Interviewer: The target is an archaeal thioredoxin domain-containing protein: MAQTEKVQELSNNGSFDKFILKGIALVDFYADWCMPCLIMAPIMEELSEKFKGRIKFGKLNVDEGSNLAQKYQVSSIPNMILFKNGQVIRRFVGSQSADDFEDKLRKFV

The starting binder is a nanobody: QLQLVESGGGLVQAGGSMRLSCAASRNVDFPRMGWHRQAPGKQRELVAKIVDGTTSYADSVKGRFTISRDNTKNTVYLQMNSLKVEDTAVYYCAAALVGNYKIYWGQGTQVTVSS

In silico complex, binder last:
């Protein structure tokens, strides 16, 4: 059965680079030991549905993708990075409320 | 200011043992401490981590490596037994600070396993 689009798990196997290459992508840099990250997860799923077709939503575990976290200078988490055609256009550091984050993201679509 | 300093690396023959240490320069709370490694020509990979007393290991080191920490000190250890040539890498300590989850990395220590 077709599902509501979920936040895609990315890794350093090329899936991250392909994901951010074209269009607008938001990547949630997280870890399973990070309580604020766990709180953000359902918010990211909710927003991924609201922005379906306009913003692609992905996530990257910093324990598994430490090279990518280093490349994009992720020094604390949660860290959500917005890409447009492969270029960083905005960073959102720390927890975000669903309403505030939605409002912020609408400015880029 | 807050720094992680690794020690204990060096040269060892295959089948041997080695213990790495990582000390934080300040006594602060780290809910997560761990070890990563980067072999020549490869990407950095997680080796072992300890999160609030719970340990986990990469499949390639399970049963041979043991992570531990001194809860009264800001120090984490990696005991490496039955070393293989494939374990040759720079080993990096990493820790996440309580509160803001800032991630600190050490400078790395070389481990070379000769046949």
């Amino acid at each position: 059965m077709a599902q509501t689009e979920k936040v895609q798990e990315l890794s350093n196997n090329g899936s991250f680079d392909k994901f951010i290459l074209k269009g607008i992508a938001l990547v949630d840099f997280y870890a399973d030991w990070c309580m604020p990250c766990l709180i953000m997860a359902p918010i990211m799923e909710e927003l991924s549905e609201k922005f379906k077709g306009r913003i692609k939503f992905g996530k990257l575990n910093v324990d598994e993708g430490s090279n990518l976290a280093q490349k994009y200078q992720v020094s604390s988490i949660p860290n959500m990075i917005l890409f447009k055609n492969g270029q960083v256009i905005r960073r959102f550091v720390g927890s975000q409320s669903a309403d505030d984050f939605e409002d912020k993201l609408r400015k880029f679509v | 200011q807050l720094q992680l300093v690794e020690s204990g690396g060096g040269l060892v023959q295959a089948g041997g043992s080695m213990r790495l240490s990582c000390a934080a320069s300040r006594n602060v709370d780290f809910p997560r401490m761990g070890w990563h490694r980067q072999a020549p020509g490869k990407q950095r990979e997680l080796v072992a981590k300890i999160v609030d007393g719970t340990t986990s290991y990469a499949d390639s080191v399970k049963g041979r490596f043991t992570i531990s920490r001194d809860n009264t000190k800001n120090t984490v250890y990696l005991q490496m037994n039955s070393l293989k040539v494939e374990d040759t890498a720079v080993y990096y300590c990493a820790a996440a600070l309580v509160g803001n989850y800032k991630i600190y990395w050490g400078q790395g220590t070389q481990v070379t396993v000769s046949s």

How does it sit?

Designer: All structures and binding outcomes here are computed, not measured. Numbering runs sequentially along each chain, not by an antibody scheme.

The binder's Arg32, Val51, Ala96 and Tyr101 surround target Trp33, while its Arg32 and Lys49 form salt bridges with target Asp63. In the CDR3 loop, Tyr101 and Ile103 make backbone hydrogen bonds to target Ile77 and Ser75. Framework residues Gln43 and Trp105 reach target Asn12, Ser66 and Asn67. Each trial mutates the template, meaning the best binder so far.

Interviewer: Is binding predicted to improve with asparagine 100 to proline and isoleucine 103 to leucine, both in CDR3?

Designer: Asn100 grazes target Ser76 and Ile77, and Ile103 bonds to target Ser75. No, it comes out about the same. Leu103 trades that bond for packing on target Trp33, and binder Lys102 settles against target Ser75. Gains and losses may cancel.

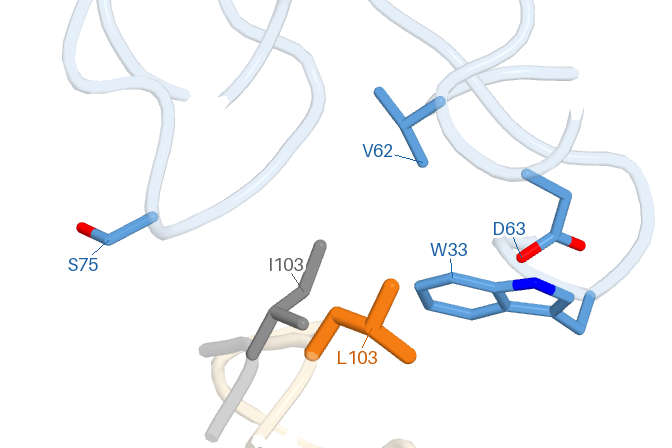
Isoleucine 103 to leucine near target Trp33 and Ser75, with the old side chain gray, the new orange and target residues blue. These views use one predicted model apiece and draw its polar contacts as dashes; the discussion ignores those that don't recur across predictions.

Interviewer: How would you categorise lysine 49 to asparagine with tyrosine 101 to isoleucine?

Designer: Lys49, in CDR2, pairs with target Asp63, and Tyr101 lies against target Trp33, Cys34, Pro36 and Ile77. The prediction is strongly affinity-reducing. No reliable binding arrangement emerges, and losing either the charge or the ring could be responsible.

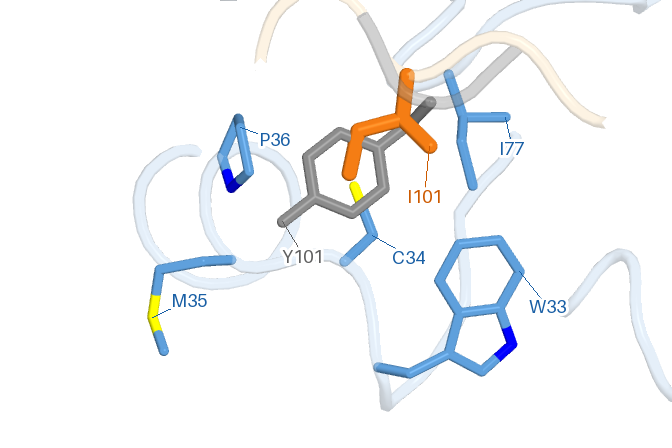
Tyrosine 101 to isoleucine beside target Trp33, Cys34, Pro36 and Ile77.

Interviewer: Suppose someone changes tyrosine 101 to phenylalanine and lysine 102 to serine. Is that an upgrade?

Designer: Tyr101 spans that same patch, while Lys102 only brushes target Ser75 and Ser76. No, a predicted downgrade. Phe101 keeps target Trp33, Cys34 and Pro36 but loses its packing and bond with Ile77. That probably outweighs a new hydrogen bond from binder Gln43 to the backbone of target Asn12, though this trial cannot separate the mutations.

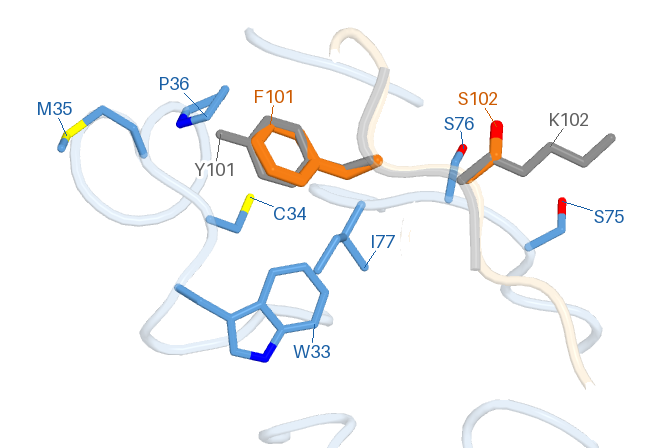
Tyrosine 101 to phenylalanine and lysine 102 to serine near target Trp33, Pro36, Ser75 and Ile77.

Interviewer: Does the nanobody bind better with valine 51 to methionine?

Designer: Val51, in CDR2, rests against target Trp33. No, predicted binding is far worse. The binder has no dependable placement, perhaps because the longer side chain crowds the tryptophan.

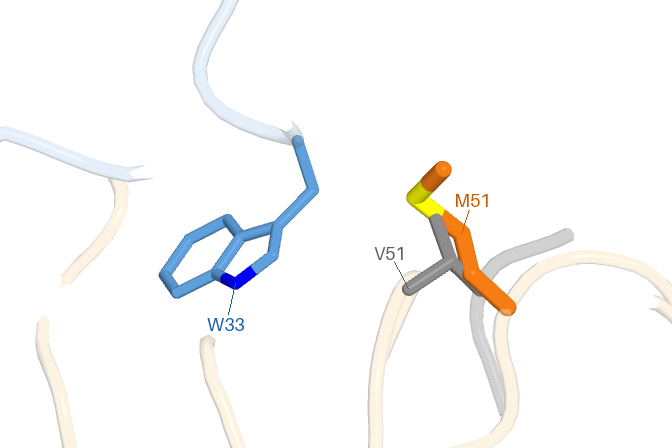
Valine 51 to methionine beside target Trp33.

Interviewer: Which category fits arginine 32 to glycine, in CDR1?

Designer: Arg32 lies on target Trp33 and pairs with target Asp63. Sharply affinity-reducing, as modelled. The complex becomes uncertain, plausibly because glycine removes both the packing surface and the positive charge.

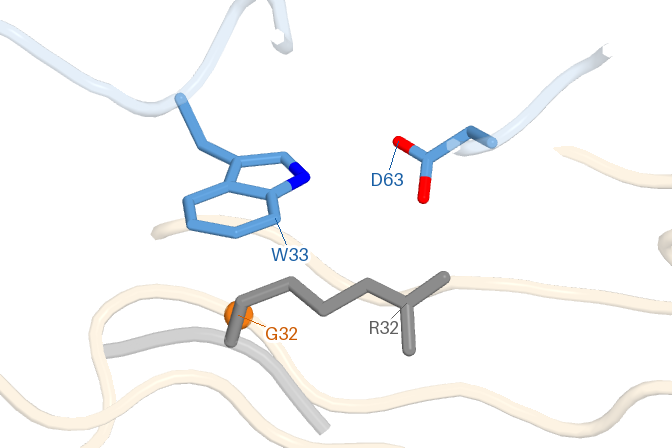
Arginine 32 to glycine beside target Trp33 and Asp63.

Interviewer: Would glycine 53 to threonine plus glycine 99 to tyrosine be an upgrade?

Designer: These sit in CDR2 and CDR3, without lasting target contact. No, the prediction is more of a wash. Neither new side chain engages the target, which may be why the added bulk matters little.

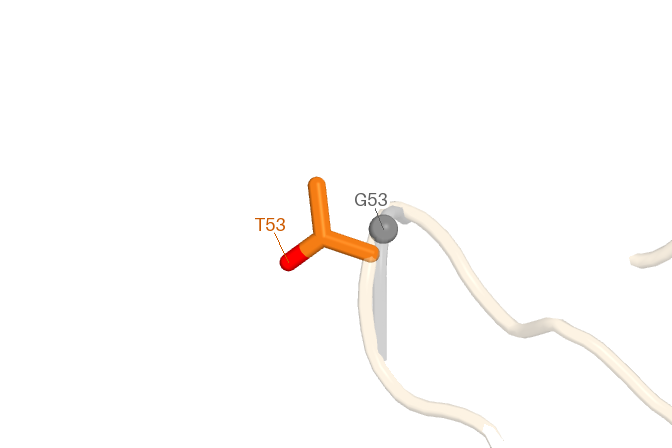
Glycine 53 to threonine, with no target residue near enough to draw.

Interviewer: Is binding better with lysine 102 to arginine?

Designer: Lys102 skims target Ser75 and Ser76. No, it is predicted to be about the same. Arginine touches them just as lightly, so one positive side chain seems to stand in for another.

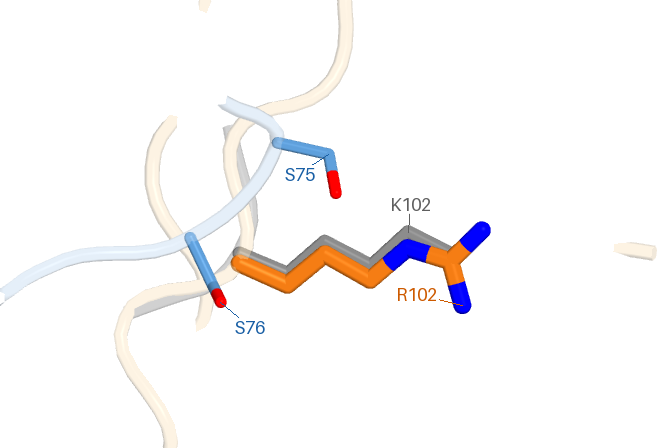
Lysine 102 to arginine near target Ser75 and Ser76.

Interviewer: Categorise tyrosine 101 to threonine.

Designer: Tyr101 covers target Trp33, Cys34, Pro36 and Ile77. The computed result is heavily affinity-reducing, with no trustworthy arrangement. Threonine retains a hydroxyl but is probably too short to cover this nonpolar patch.

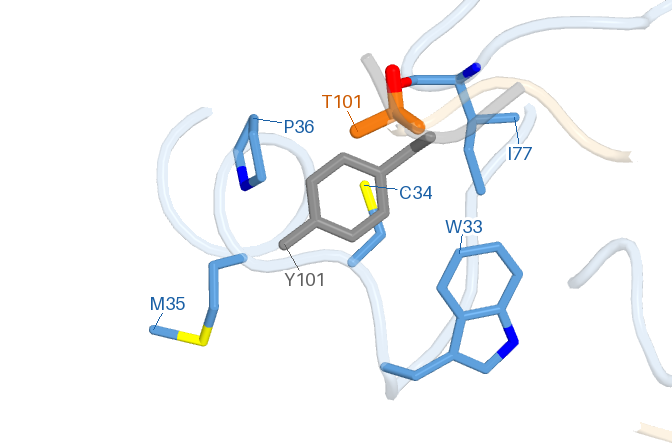
Tyrosine 101 to threonine beside target Trp33, Cys34, Pro36 and Ile77.

Interviewer: Suppose the mutation is tyrosine 101 to isoleucine alone. An upgrade?

Designer: It replaces the same ring on the same patch. No, a large predicted downgrade, again without a convincing placement. Being hydrophobic is apparently not enough. This mutation could account for the earlier result with lysine 49 to asparagine, whose own effect remains unknown.

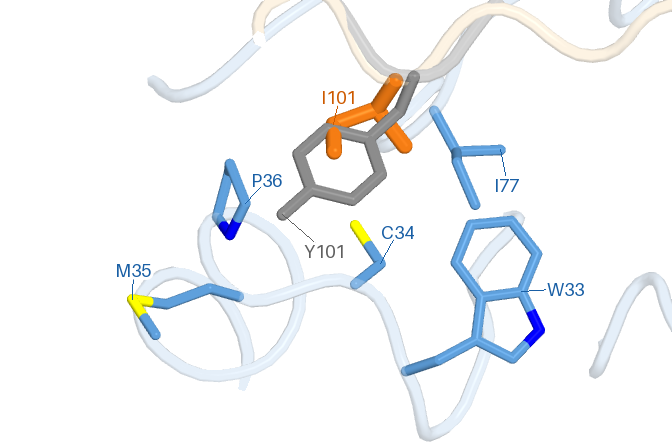
Tyrosine 101 to isoleucine near target Trp33, Cys34, Pro36 and Ile77.

Interviewer: Does tyrosine 101 to asparagine give better binding?

Designer: Besides its packing, Tyr101 bonds to the backbone of target Ile77. No, modelled binding is far worse, and no contacts can be trusted. A small polar amide is likely a poor substitute for a broad aromatic face.

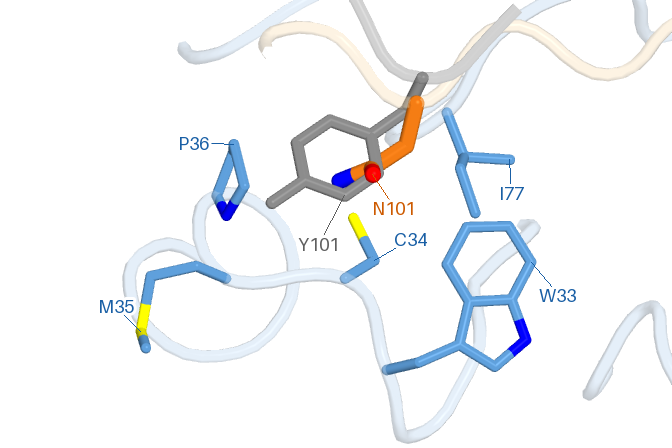
Tyrosine 101 to asparagine beside target Trp33, Cys34, Pro36 and Ile77.

Interviewer: How would you class arginine 32 to lysine with lysine 49 to tyrosine?

Designer: Both original residues pair with target Asp63, and Arg32 also touches target Trp33. Strongly affinity-reducing, by prediction. Lys32 keeps both contacts, Tyr49 packs against target Trp33, and binder Asn100 gains a backbone bond to target Ile77. The salt bridge lost at position 49 is a plausible cause, though neither mutation is isolated.

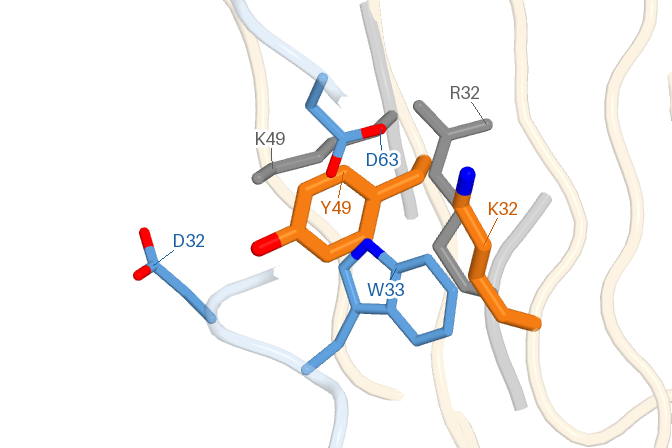
Arginine 32 to lysine and lysine 49 to tyrosine near target Asp32, Trp33 and Asp63.

Interviewer: Would changing valine 51 to glutamate be an upgrade?

Designer: Val51 offers target Trp33 a small nonpolar surface. No, a steep predicted downgrade, leaving the binding geometry unresolved. Together with methionine, this suggests the position needs a compact side chain, and burying a charge may add to the cost.

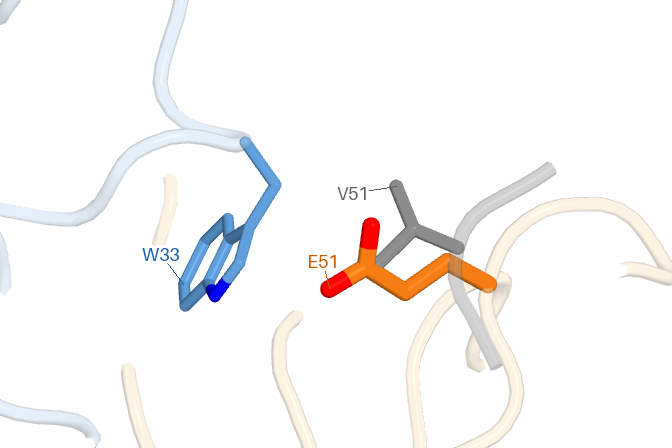
Valine 51 to glutamate beside target Trp33.

Interviewer: Does it bind better with threonine 55 to proline and valine 98 to alanine?

Designer: Neither Thr55 in CDR2 nor Val98 in CDR3 consistently touches the target. Yes, predicted binding is better, and both mutations enter the template. The new residues also stay clear, but binder Arg44 gains a backbone hydrogen bond to target Asn67, and binder Ile103 now meets target Trp33. The loops may settle differently, but the contacts do not show how or which mutation matters.

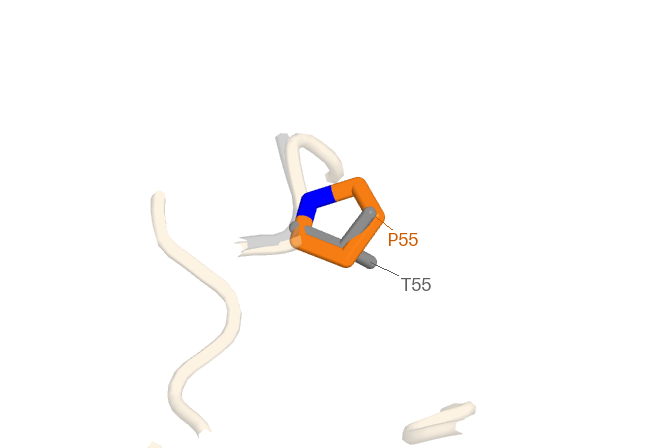
Threonine 55 to proline, with no target residue near enough to draw.

Interviewer: On this template, categorise tyrosine 101 to phenylalanine alone.

Designer: Tyr101 still contacts target Trp33, Cys34, Pro36 and Ile77. Affinity-reducing, as computed. Phenylalanine again loses both interactions with target Ile77. The lost hydrogen bond joins two backbones, so the hydroxyl presumably helps indirectly, by positioning the residue.

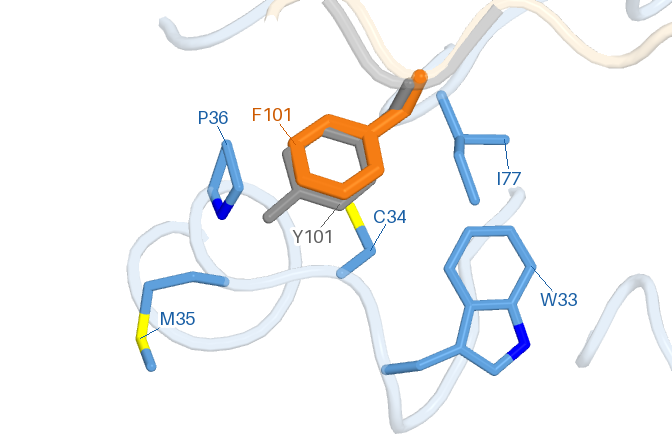
Tyrosine 101 to phenylalanine beside target Trp33, Cys34, Pro36 and Ile77.

Interviewer: Suppose someone makes only isoleucine 103 to leucine. Is that an upgrade?

Designer: Ile103 now touches target Trp33 and bonds to the backbone of target Ser75. Yes, a predicted upgrade, and it joins the template. Leu103 keeps the bond and shifts its packing to target Ser75 and Ile77, so its branching may suit that loop better. Its earlier neutral trial included proline at 100 and a different template, and either could explain the difference.

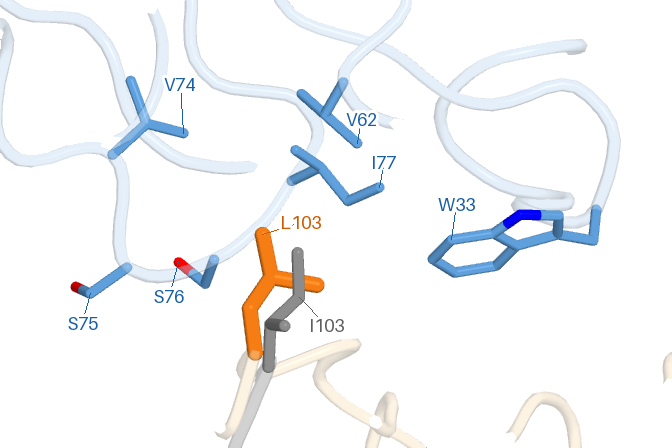
Isoleucine 103 to leucine near target Trp33, Ser75 and Ile77.

Interviewer: Is binding better with glycine 53 to threonine by itself?

Designer: Gly53 has no stable contact with the target. No, the prediction is about the same, so the template keeps glycine. Threonine finds no partner either, probably being too far away.

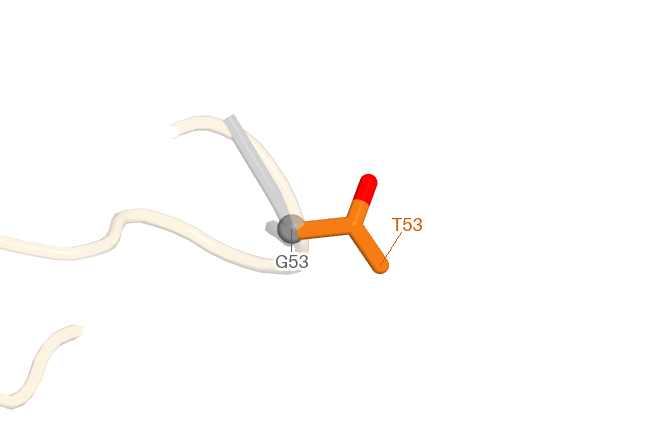
Glycine 53 to threonine, with no target residue close enough to show.

Interviewer: What category does proline 31 to isoleucine fall into?

Designer: Pro31, in CDR1, makes no persistent target contact. The mutation is predicted to be affinity-enhancing and is carried forward. Ile31 reaches target Trp33, and binder Trp105 gains contact with target Gln70. Extra nonpolar cover for the target's tryptophan is a likely reason, though removing proline may also free the loop.

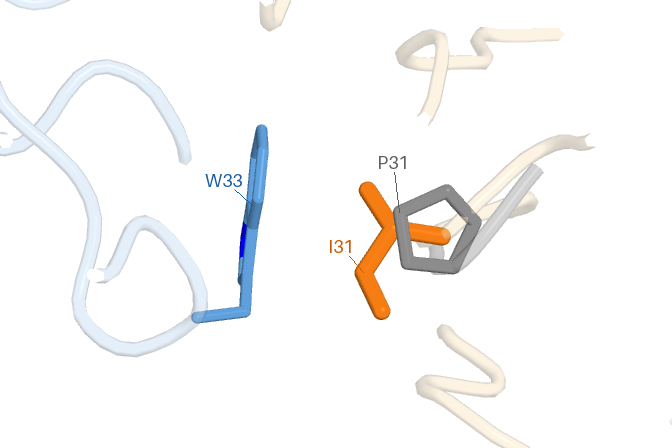
Proline 31 to isoleucine beside target Trp33.

Interviewer: Would isoleucine 31 to threonine with leucine 103 to phenylalanine be an upgrade?

Designer: Ile31 leans on target Trp33, and Leu103 on target Ser75 and Ile77. No, a large predicted downgrade. Thr31 still touches the tryptophan. Phe103 keeps the backbone bond and lies along target Val74, Ser75 and Ser76, leaving Ile77. Binder Lys49 gains a salt bridge to target Asp32, while binder Trp105 loses target Gln70. Polarity at 31 or bulk at 103 could be responsible.

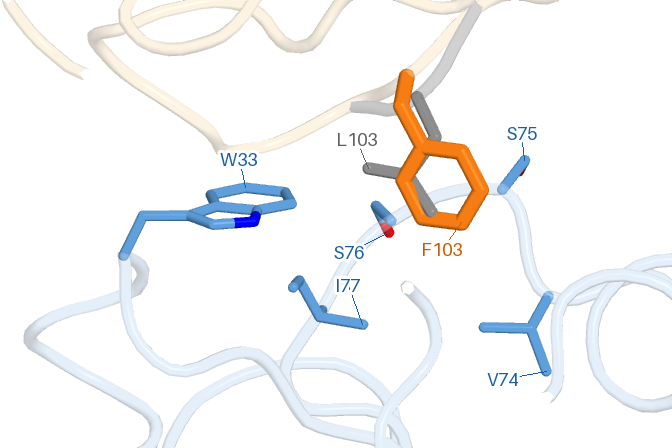
Leucine 103 to phenylalanine near target Val74, Ser75, Ser76 and Ile77.

Interviewer: Which design is best overall?

Designer: The one combining proline 31 to isoleucine, threonine 55 to proline, valine 98 to alanine and isoleucine 103 to leucine. It is predicted to bind far better than the start, with a confidently modelled interface.

Its sequence is: QLQLVESGGGLVQAGGSMRLSCAASRNVDFIRMGWHRQAPGKQRELVAKIVDGTPSYADSVKGRFTISRDNTKNTVYLQMNSLKVEDTAVYYCAAALAGNYKLYWGQGTQVTVSS

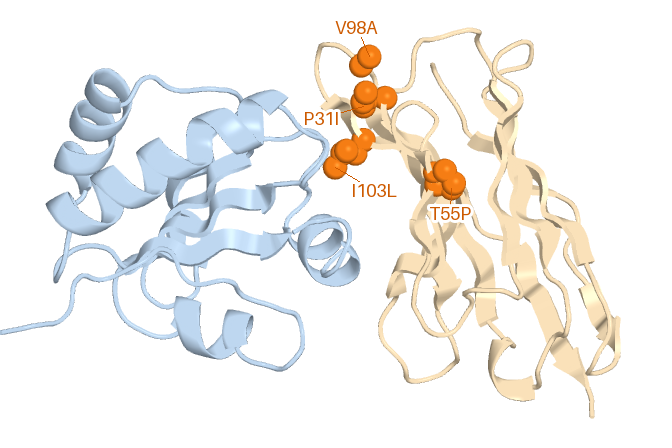
The final complex, with the target pale blue, the binder pale orange and side chains that differ from the start as orange spheres.

Interviewer: What does this target want from a binder?

Designer: The predictions favor enclosing target Trp33 with the binder's Ile31, Val51, Ala96 and Tyr101, while its Arg32 and Lys49 touch that ring and offer positive charges to target Asp63. They favor tyrosine at 101 and, in this template, leucine at 103, both backbone-bonded to the target loop from Ser75 to Ile77. Binder Pro55 and Ala98 help as a pair, apparently indirectly. Framework residues His36, Gln43, Arg44 and Trp105 extend the interface, though no trial mutates them.

They argue against replacing binder Tyr101, even with phenylalanine, putting long or charged side chains at 51, or giving up either salt bridge to target Asp63. Threonine at 31 combined with phenylalanine at 103 is also best avoided.